Fitting a minibinder to a stress-response A/B barrel protein

A protein surface built largely from proline, alanine and aliphatic side chains offers a binder few charges to pair with and much nonpolar carbon to cover. That was the problem at this site on a stress-response A/B barrel domain-containing protein from Trichoderma, where a partly polar helical stretch lay beside mostly hydrophobic strand residues.

Target sequence: MAIIHLVLLAFKADAAPEAIADANAGLLALKDNCLHATTKTPYIKSVTGGINNSPEGRNNGLTHGFSFEFGSFEDRAYYLKEDPAHQSLVAKLIPIVEKLTVFDYETGVFQ

Starting minibinder, 82 residues: GKIVARLTEAEAFDIAYEKEPKGLAFFIPHESEGKMGYALVFIINGKPYLYDFNTKEVEEISDKEFEELKELYEELMERYGL

The two are predicted to dock like this:
């Protein structure tokens, strides 16, 4: 069982290329930088990301996608609400993000 | 307010790890020196402070400034909780 957290986003038209590169690297680095407060060990199972390359034109203006895999609902809750590595990255992203969509699911759960 | 300390980023994150679970710290977008960056807002002994990641300096802030930043933080997390 895995919990998948999908983040699709678009950067503002005036975002500097260096800021975008830093944001992409920072999102991928959460795999290593997100640690539980007490154990100081990584808890995100997988982080992947990339630029939309679908030829279908159904991306709704979202240009970058990131997928985060958590091993438990508790780990995702800590990530979303408490983890300083995540929270500091969010503070860096807010000024340069134009649009985002978040979609979460548990693998194999359709009911 | 008054600059009262300089910290490394690692020291600032130590504060965040200690205080954020207690509701005594949060991160926020923050412009300084003509460029956008971010800051850590935190409370020690009932007094609020701001650490600027651009300057590496800790500034004393008023209770009013703290409450305004906290309201902004809550709005941003509701809108951008990614």
């Amino acid at each position: 069982m895995a919990i998948i957290h999908l983040v699709l986003l678009a950067f503002k038209a005036d975002a500097a290329p260096e800021a975008i590169a830093d944001a992409n690297a920072g999102l991928l680095a959460l795999k290593d930088n997100c640690l539980h407060a007490t154990t100081k060990t990584p808890y995100i199972k997988s982080v992947t990301g990339g630029i939309n390359n679908s030829p279908e034109g159904r991306n709704n203006g979202l240009t970058h996608g990131f997928s985060f895999e958590f091993g438990s609902f508790e780990d995702r809750a800590y990530y979303l609400k408490e983890d300083p590595a995540h929270q500091s990255l969010v503070a860096k992203l807010i000024p340069i993000v134009e649009k985002l969509t978040v979609f979460d699911y548990e693998t194999g759960v359709f009911q | 307010g008054k600059i009262v300390a300089r910290l490394t980023e690692a020291e600032a994150f130590d504060i965040a790890y200690e205080k954020e679970p207690k509701g005594l710290a949060f991160f926020i977008p923050h412009e300084s020196e003509g460029k956008m960056g971010y800051a850590l807002v935190f409370i020690i002994n009932g007094k609020p402070y701001l650490y600027d990641f651009n300057t590496k300096e800790v500034e004393e802030i008023s209770d009013k400034e703290f409450e305004e930043l906290k309201e902004l933080y809550e709005e941003l997390m509701e809108r951008y909780g990614l």

All structures and effects on binding described here were computed predictions, and none was measured. In the starting model, the binder's first helix met the target around Pro84, its second and third strands faced the stretch from there to Pro95, and its second helix and C-terminus lay near the target's Val90, Ile94 and Leu100. Each mutant was made from the running best, initially this design, and compared with it.

1. M36Y was predicted to reduce affinity relative to the starting design. Met36, on the binder's third strand, rested against the target's Pro95. Tyrosine kept that contact and also reached Ile96, so the contacts alone did not explain the loss. Methionine stayed.

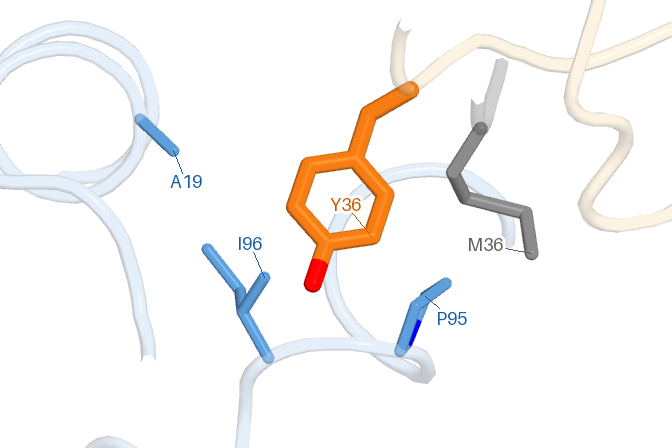
M36Y near the target's Pro95 and Ile96, with the old side chain in gray, the new one in orange and target residues in blue. Each close-up shows one of several predicted models, with close polar atoms joined by dashes; the text goes by what most predictions agree on, which may be fewer bonds.

2. L82M made the binder far more potent in the prediction. The binder's C-terminal leucine touched the target's Val7, Val90, Leu93 and Leu100, while its backbone hydrogen-bonded to His5, Tyr79 and His86. Methionine kept only the His5 bond and the contacts with Val7, Leu93 and Leu100. Its flexible, unbranched chain may have settled more comfortably among these hydrophobic residues, with fit mattering more than the number of neighbors. This mutant became the running best.

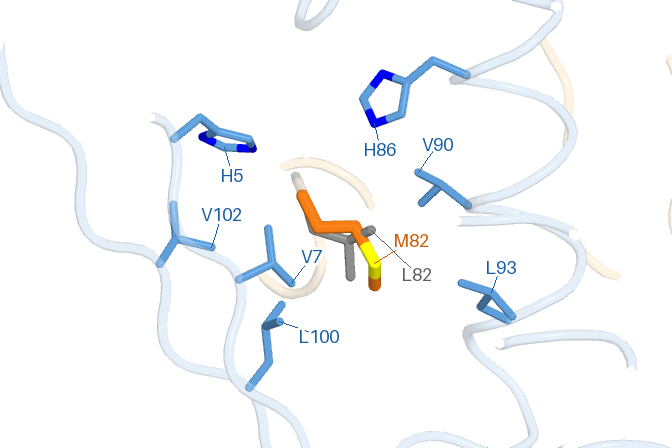
L82M among the target's His5, Val7, Val90, Leu93 and Leu100.

3. For Y38I, the computed verdict was an improved binder. On the binder's third strand, tyrosine and isoleucine both contacted the target's Ser88, Ala91 and Lys92. With the partners unchanged, the gain may have come from isoleucine's preference for strands, or from a neater fit of its compact side chain against the helix. Y38I was carried forward alongside L82M.

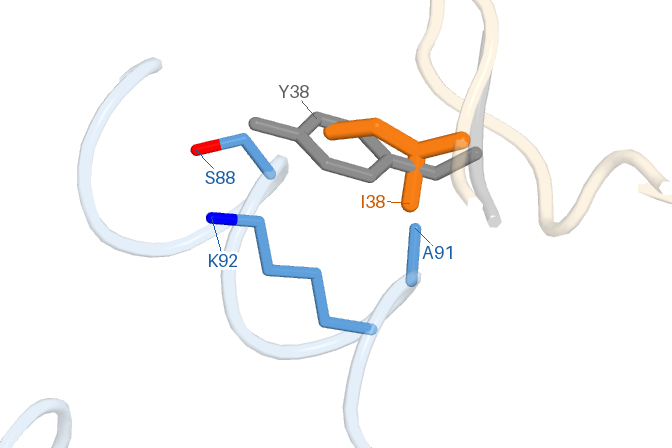
Y38I opposite the target's Ser88, Ala91 and Lys92.

4. Modelled binding for I28W showed a large loss relative to the running best. Ile28, on the binder's second strand, only grazed the target's Ala91. Tryptophan reached the target's Ile94, while the binder's Tyr80 gave up Ile94 for Leu100. The bulky indole may have displaced a well-placed neighbor, and the mutation was dropped.

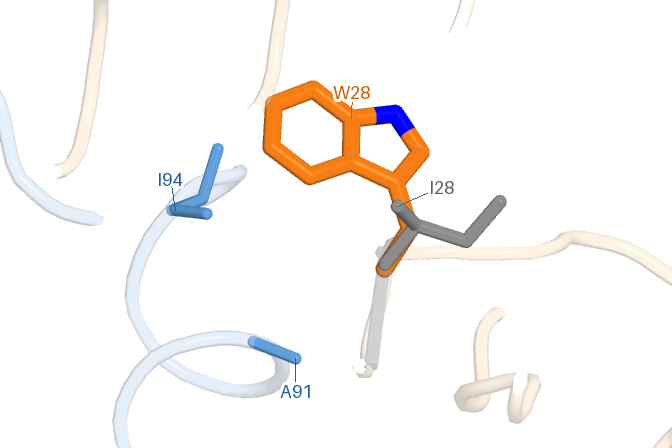
I28W beside the target's Ala91 and Ile94.

5. Y17R was predicted to preserve affinity. Like tyrosine, arginine on the binder's first helix touched the target's Pro84, but it brought a positive charge near the target's Lys40, and the binder's Ala16 lost contact with Pro84. Those changes apparently had little net cost. The running best kept Tyr17.

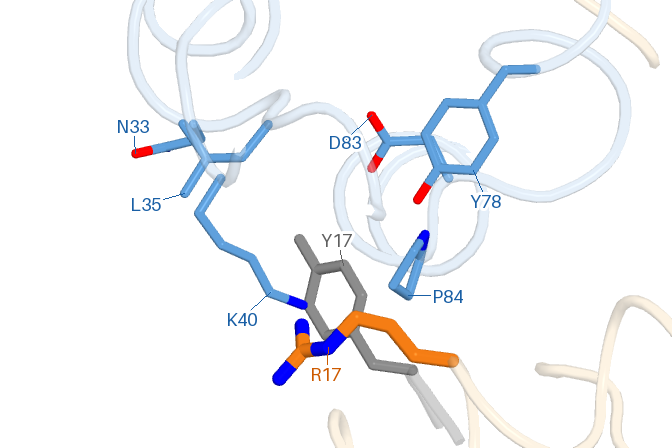
Y17R with nearby target residues, including Lys40 and Pro84.

6. P29L left the binder far less potent in the model. Pro29, on the binder's second strand, lay against the target's Ala91, Ile94 and Pro95. Leucine lost Ala91, and the binder's Met36 came away from Pro95. A new contact from binder Tyr17 to target Ala37 and a backbone hydrogen bond from binder Met82 to target Tyr79 did not compensate. Proline, whose compact ring probably let the surfaces approach closely, was retained.

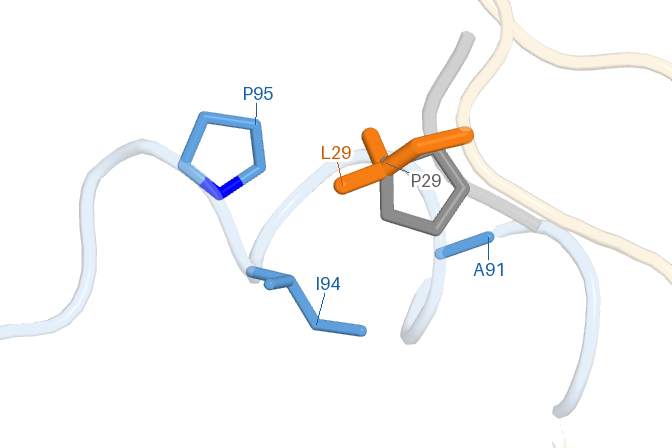
P29L facing the target's Ala91, Ile94 and Pro95.

7. The prediction for M82F was an impaired binder. At the binder's C-terminus, phenylalanine kept the target's His5, Leu93 and Leu100 as partners, added Leu9, Val90 and Val97, and gained a backbone hydrogen bond to Tyr79, but lost Val7. A rigid ring may have been harder to accommodate than methionine, however many residues it reached. Met82 stayed.

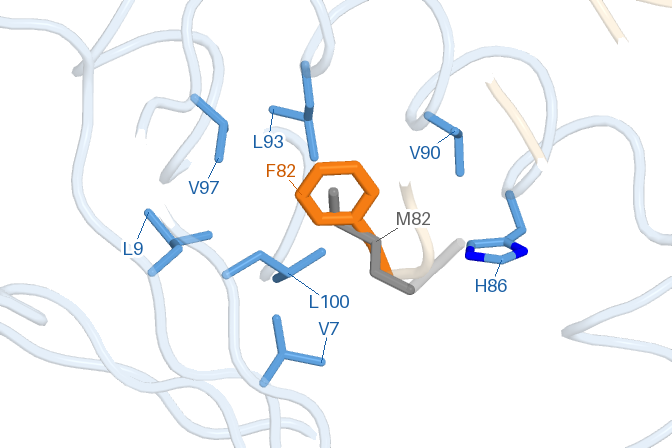
M82F among target residues including Val7, Leu9, Leu93, Val97 and Leu100.

8. With F27T, computed binding fell far below that of the running best. Phe27, on the binder's second strand, spanned the target's Pro84, Gln87 and Ser88. Threonine hydrogen-bonded to the backbone of Gln87 and Ser88 and still leaned on Ser88, but no longer reached Pro84. Hydrogen bonds also appeared from binder Tyr17 to target Gln87 and from the binder's Met82 backbone to target Tyr79, while the binder's Phe13 and Ala16 lost Ser88 and Pro84, respectively. The added polar bonds seemed a poor substitute for broad aromatic coverage, and Phe27 was kept.

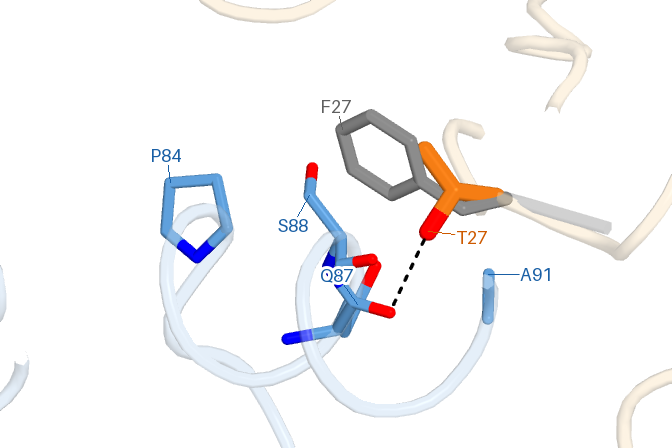
F27T against the target's Pro84, Gln87, Ser88 and Ala91.

9. M82V was predicted to reduce affinity sharply. The binder's terminal valine held the backbone bond to the target's His5 and the contacts with Val7 and Leu100, but exchanged Leu93 for Val102. A short, branched side chain probably could not fill the space as methionine did. With leucine and phenylalanine also behind it, methionine appeared to offer a useful mix of reach and flexibility, and it remained.

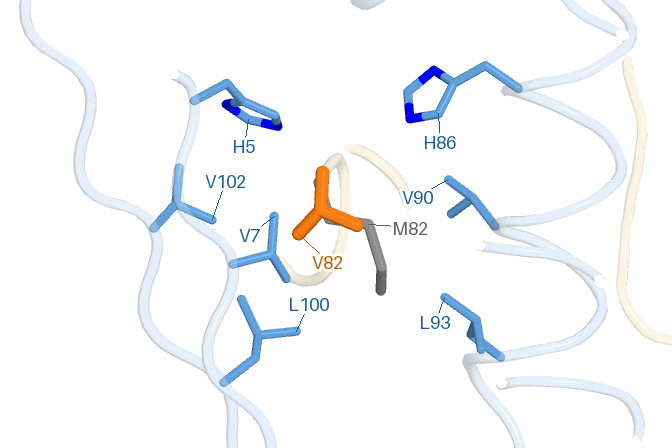
M82V among the target's His5, Val7, Leu93, Leu100 and Val102.

10. P29Q rendered the modelled binder much less potent. Glutamine on the second strand retained the target's Pro95 but lost Ala91 and Ile94, and the binder's Met36 again parted from Pro95. A polar and a nonpolar replacement had now both cost heavily, suggesting that proline's shape or backbone constraint was what mattered. Pro29 stayed.

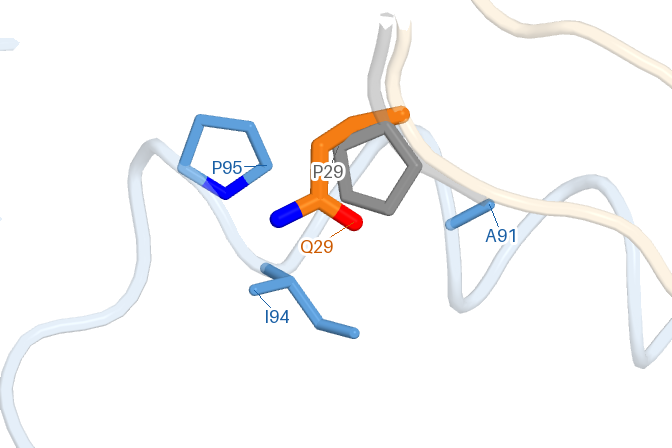
P29Q facing the target's Ala91, Ile94 and Pro95.

11. For R79I, the predicted verdict was an equivalent binder. On the binder's second helix, arginine and isoleucine alike only brushed the target's Leu100. The position was probably too peripheral for a hydrophobic side chain to bury much surface, and the mutation was not kept.

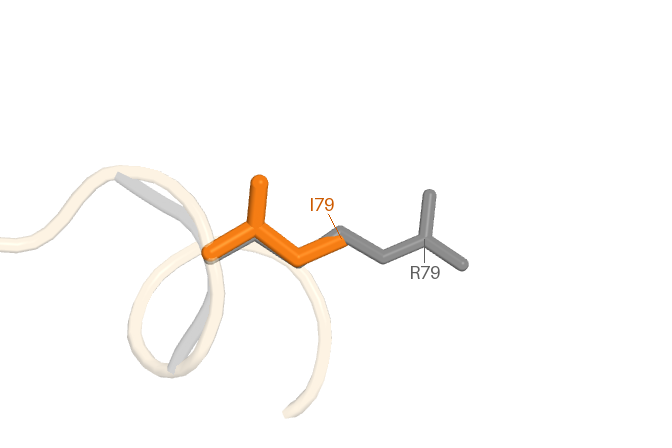
R79I on the binder, with no target residue close enough to be drawn.

12. Predicted binding for I38P came out as a loss against the running best. The binder's Ile38 touched the target's Ser88, Ala91 and Lys92, whereas proline reached only Lys92. Proline also lacks the backbone NH used in strand pairing, so it may have disturbed the third strand as well as covering less of the target. Ile38 was retained.

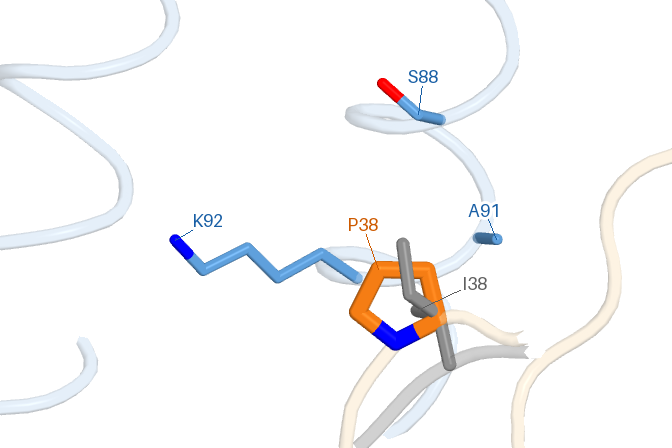
I38P opposite the target's Ser88, Ala91 and Lys92.

13. E20I was predicted to enhance affinity. Glu20, on the binder's first helix, contacted the target's Pro84 and Gln87, while isoleucine contacted the target's Glu82 and Pro84. A nonpolar side chain plausibly suited the proline ring better, and removing a negative charge near the target's Glu82 and Asp83 may also have helped. E20I joined L82M and Y38I in the running best.

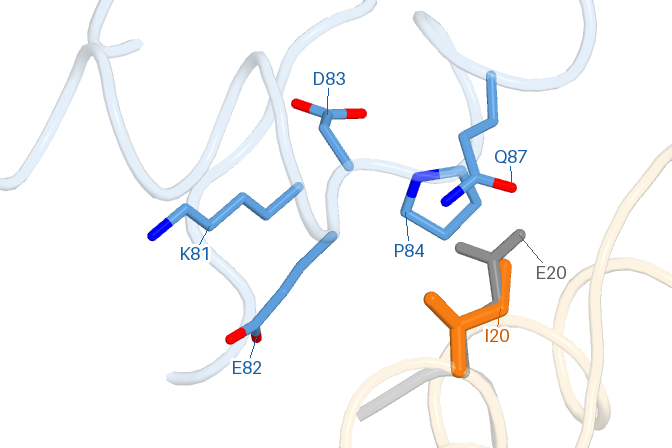
E20I beside the target's Glu82, Asp83, Pro84 and Gln87.

14. Y73N left the binder's expected potency about where it was. Tyr73, on the binder's second helix, made only glancing contact with the target's Gln87, and asparagine had no consistent partner on the target. The ring apparently contributed little to the interface. The running best was unchanged.

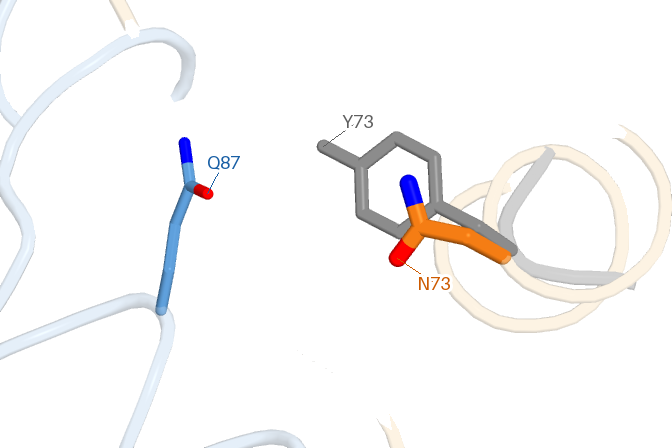
Y73N near the target's Gln87.

15. The computed verdict on A16V was a weaker binder. Both alanine and valine on the binder's first helix touched the target's Pro84, so the contacts did not account for the difference. Valine may have crowded a tight spot, or its branching may have suited the helix less well. Ala16 stayed.

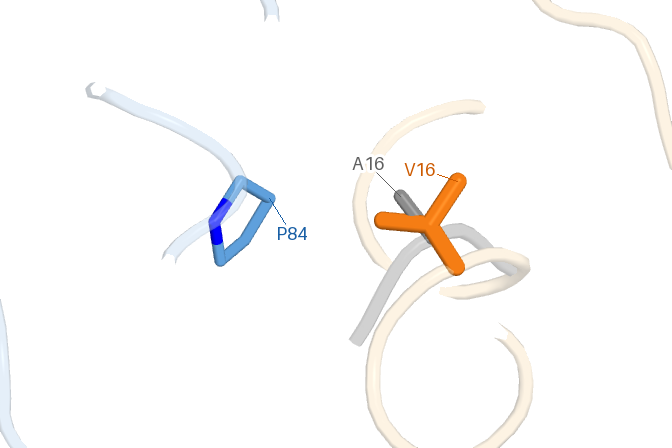
A16V against the target's Pro84.

16. In modelled binding, M36L was on a par with the running best. Leucine on the binder's third strand met the target's Pro95 just as methionine had. Given the earlier loss with tyrosine, a medium-sized nonpolar side chain seemed to suit this position. Met36 was kept.

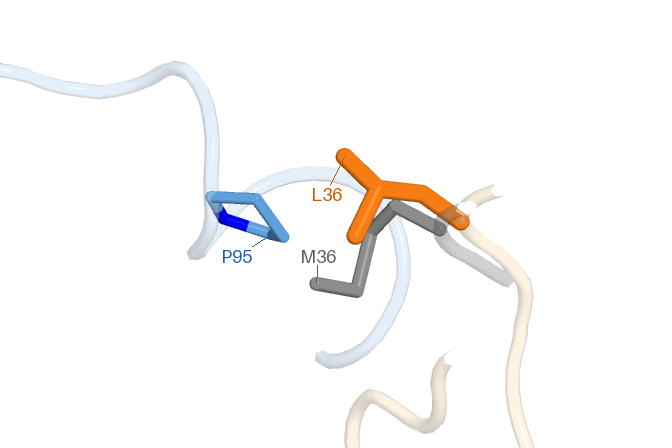
M36L beside the target's Pro95.

17. M77L was predicted to leave affinity essentially unchanged. Met77, on the binder's second helix, touched the target's Val90, whereas leucine made no lasting contact with the target. That interaction therefore looked dispensable, although the mutation was not carried forward.

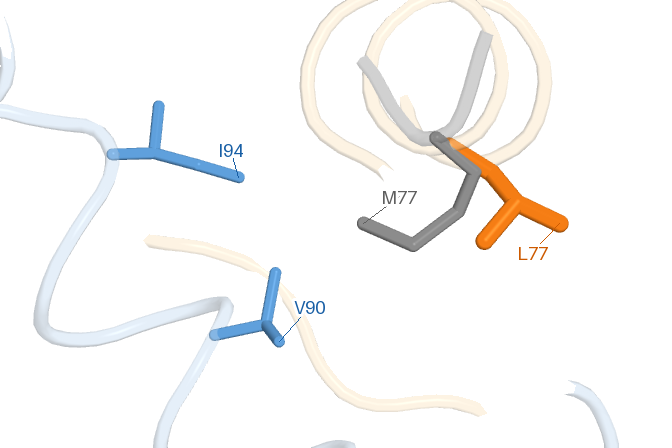
M77L near the target's Val90 and Ile94.

18. L76K made the binder neither more nor less potent in the prediction. Leucine and lysine on the binder's second helix both lay against the target's Ile94. Lysine's methylene groups may have supplied the nonpolar contact while its charged tip stayed in water. Leu76 remained.

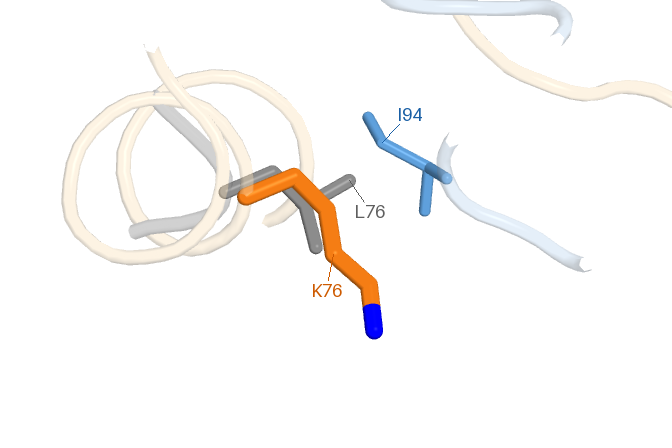
L76K against the target's Ile94.

19. For E33N, the modelled verdict was a comparable binder. Neither glutamate nor asparagine in this binder loop engaged the target consistently, which probably explained why removing the charge made so little difference. Glu33 was left in place.

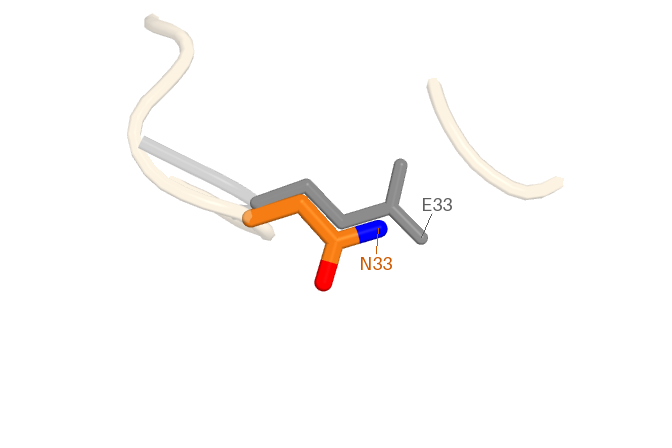
E33N on the binder, with no target residue near enough to be shown.

The best design overall was mutant 13, which combined E20I, Y38I and L82M. It was predicted to bind far better than the starting design, and its interface was modelled with confidence.

Final sequence: GKIVARLTEAEAFDIAYEKIPKGLAFFIPHESEGKMGIALVFIINGKPYLYDFNTKEVEEISDKEFEELKELYEELMERYGM

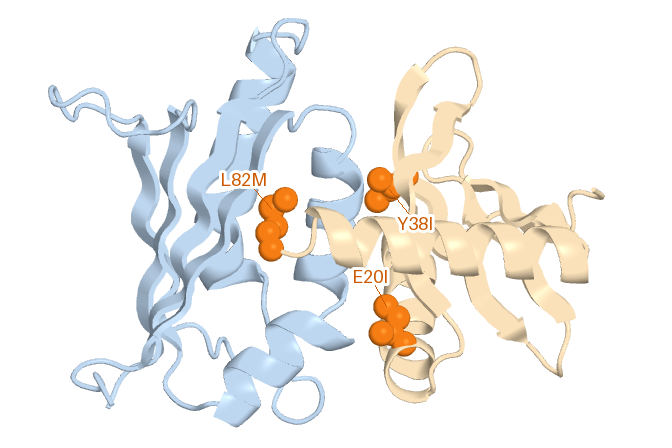
The whole final complex, with the target in pale blue, the binder in pale orange and the side chains changed by E20I, Y38I and L82M as orange spheres.

Taken together, the predictions favored a largely nonpolar binder face with carefully matched side-chain shapes. Around the target's Pro84, they preferred a small alanine at binder position 16, isoleucine over glutamate at 20 and an aromatic ring over threonine at 27, with the binder's Phe13 and Tyr17 completing the patch. Along the target's Ser88 to Pro95, they favored proline at binder position 29, methionine or leucine at 36 and isoleucine at 38. At the binder's C-terminus, flexible Met82 was the best of the residues tried, sitting against the target's Val7, Leu93 and Leu100 while its backbone bonded to His5.

The binder's Leu76, Met77 and Tyr80 covered the target's Val90 and Ile94, although the substitutions tried at binder positions 76 and 77 were tolerated, as were those at 17, 33, 73 and 79. The predictions argued against extra bulk at 16, 28 and 36, replacing Pro29, putting proline at 38, branched or aromatic residues at 82, and trading the Phe27 ring for hydrogen bonds. On this target, they appeared to reward how well a side chain fitted more than how many neighbors it touched.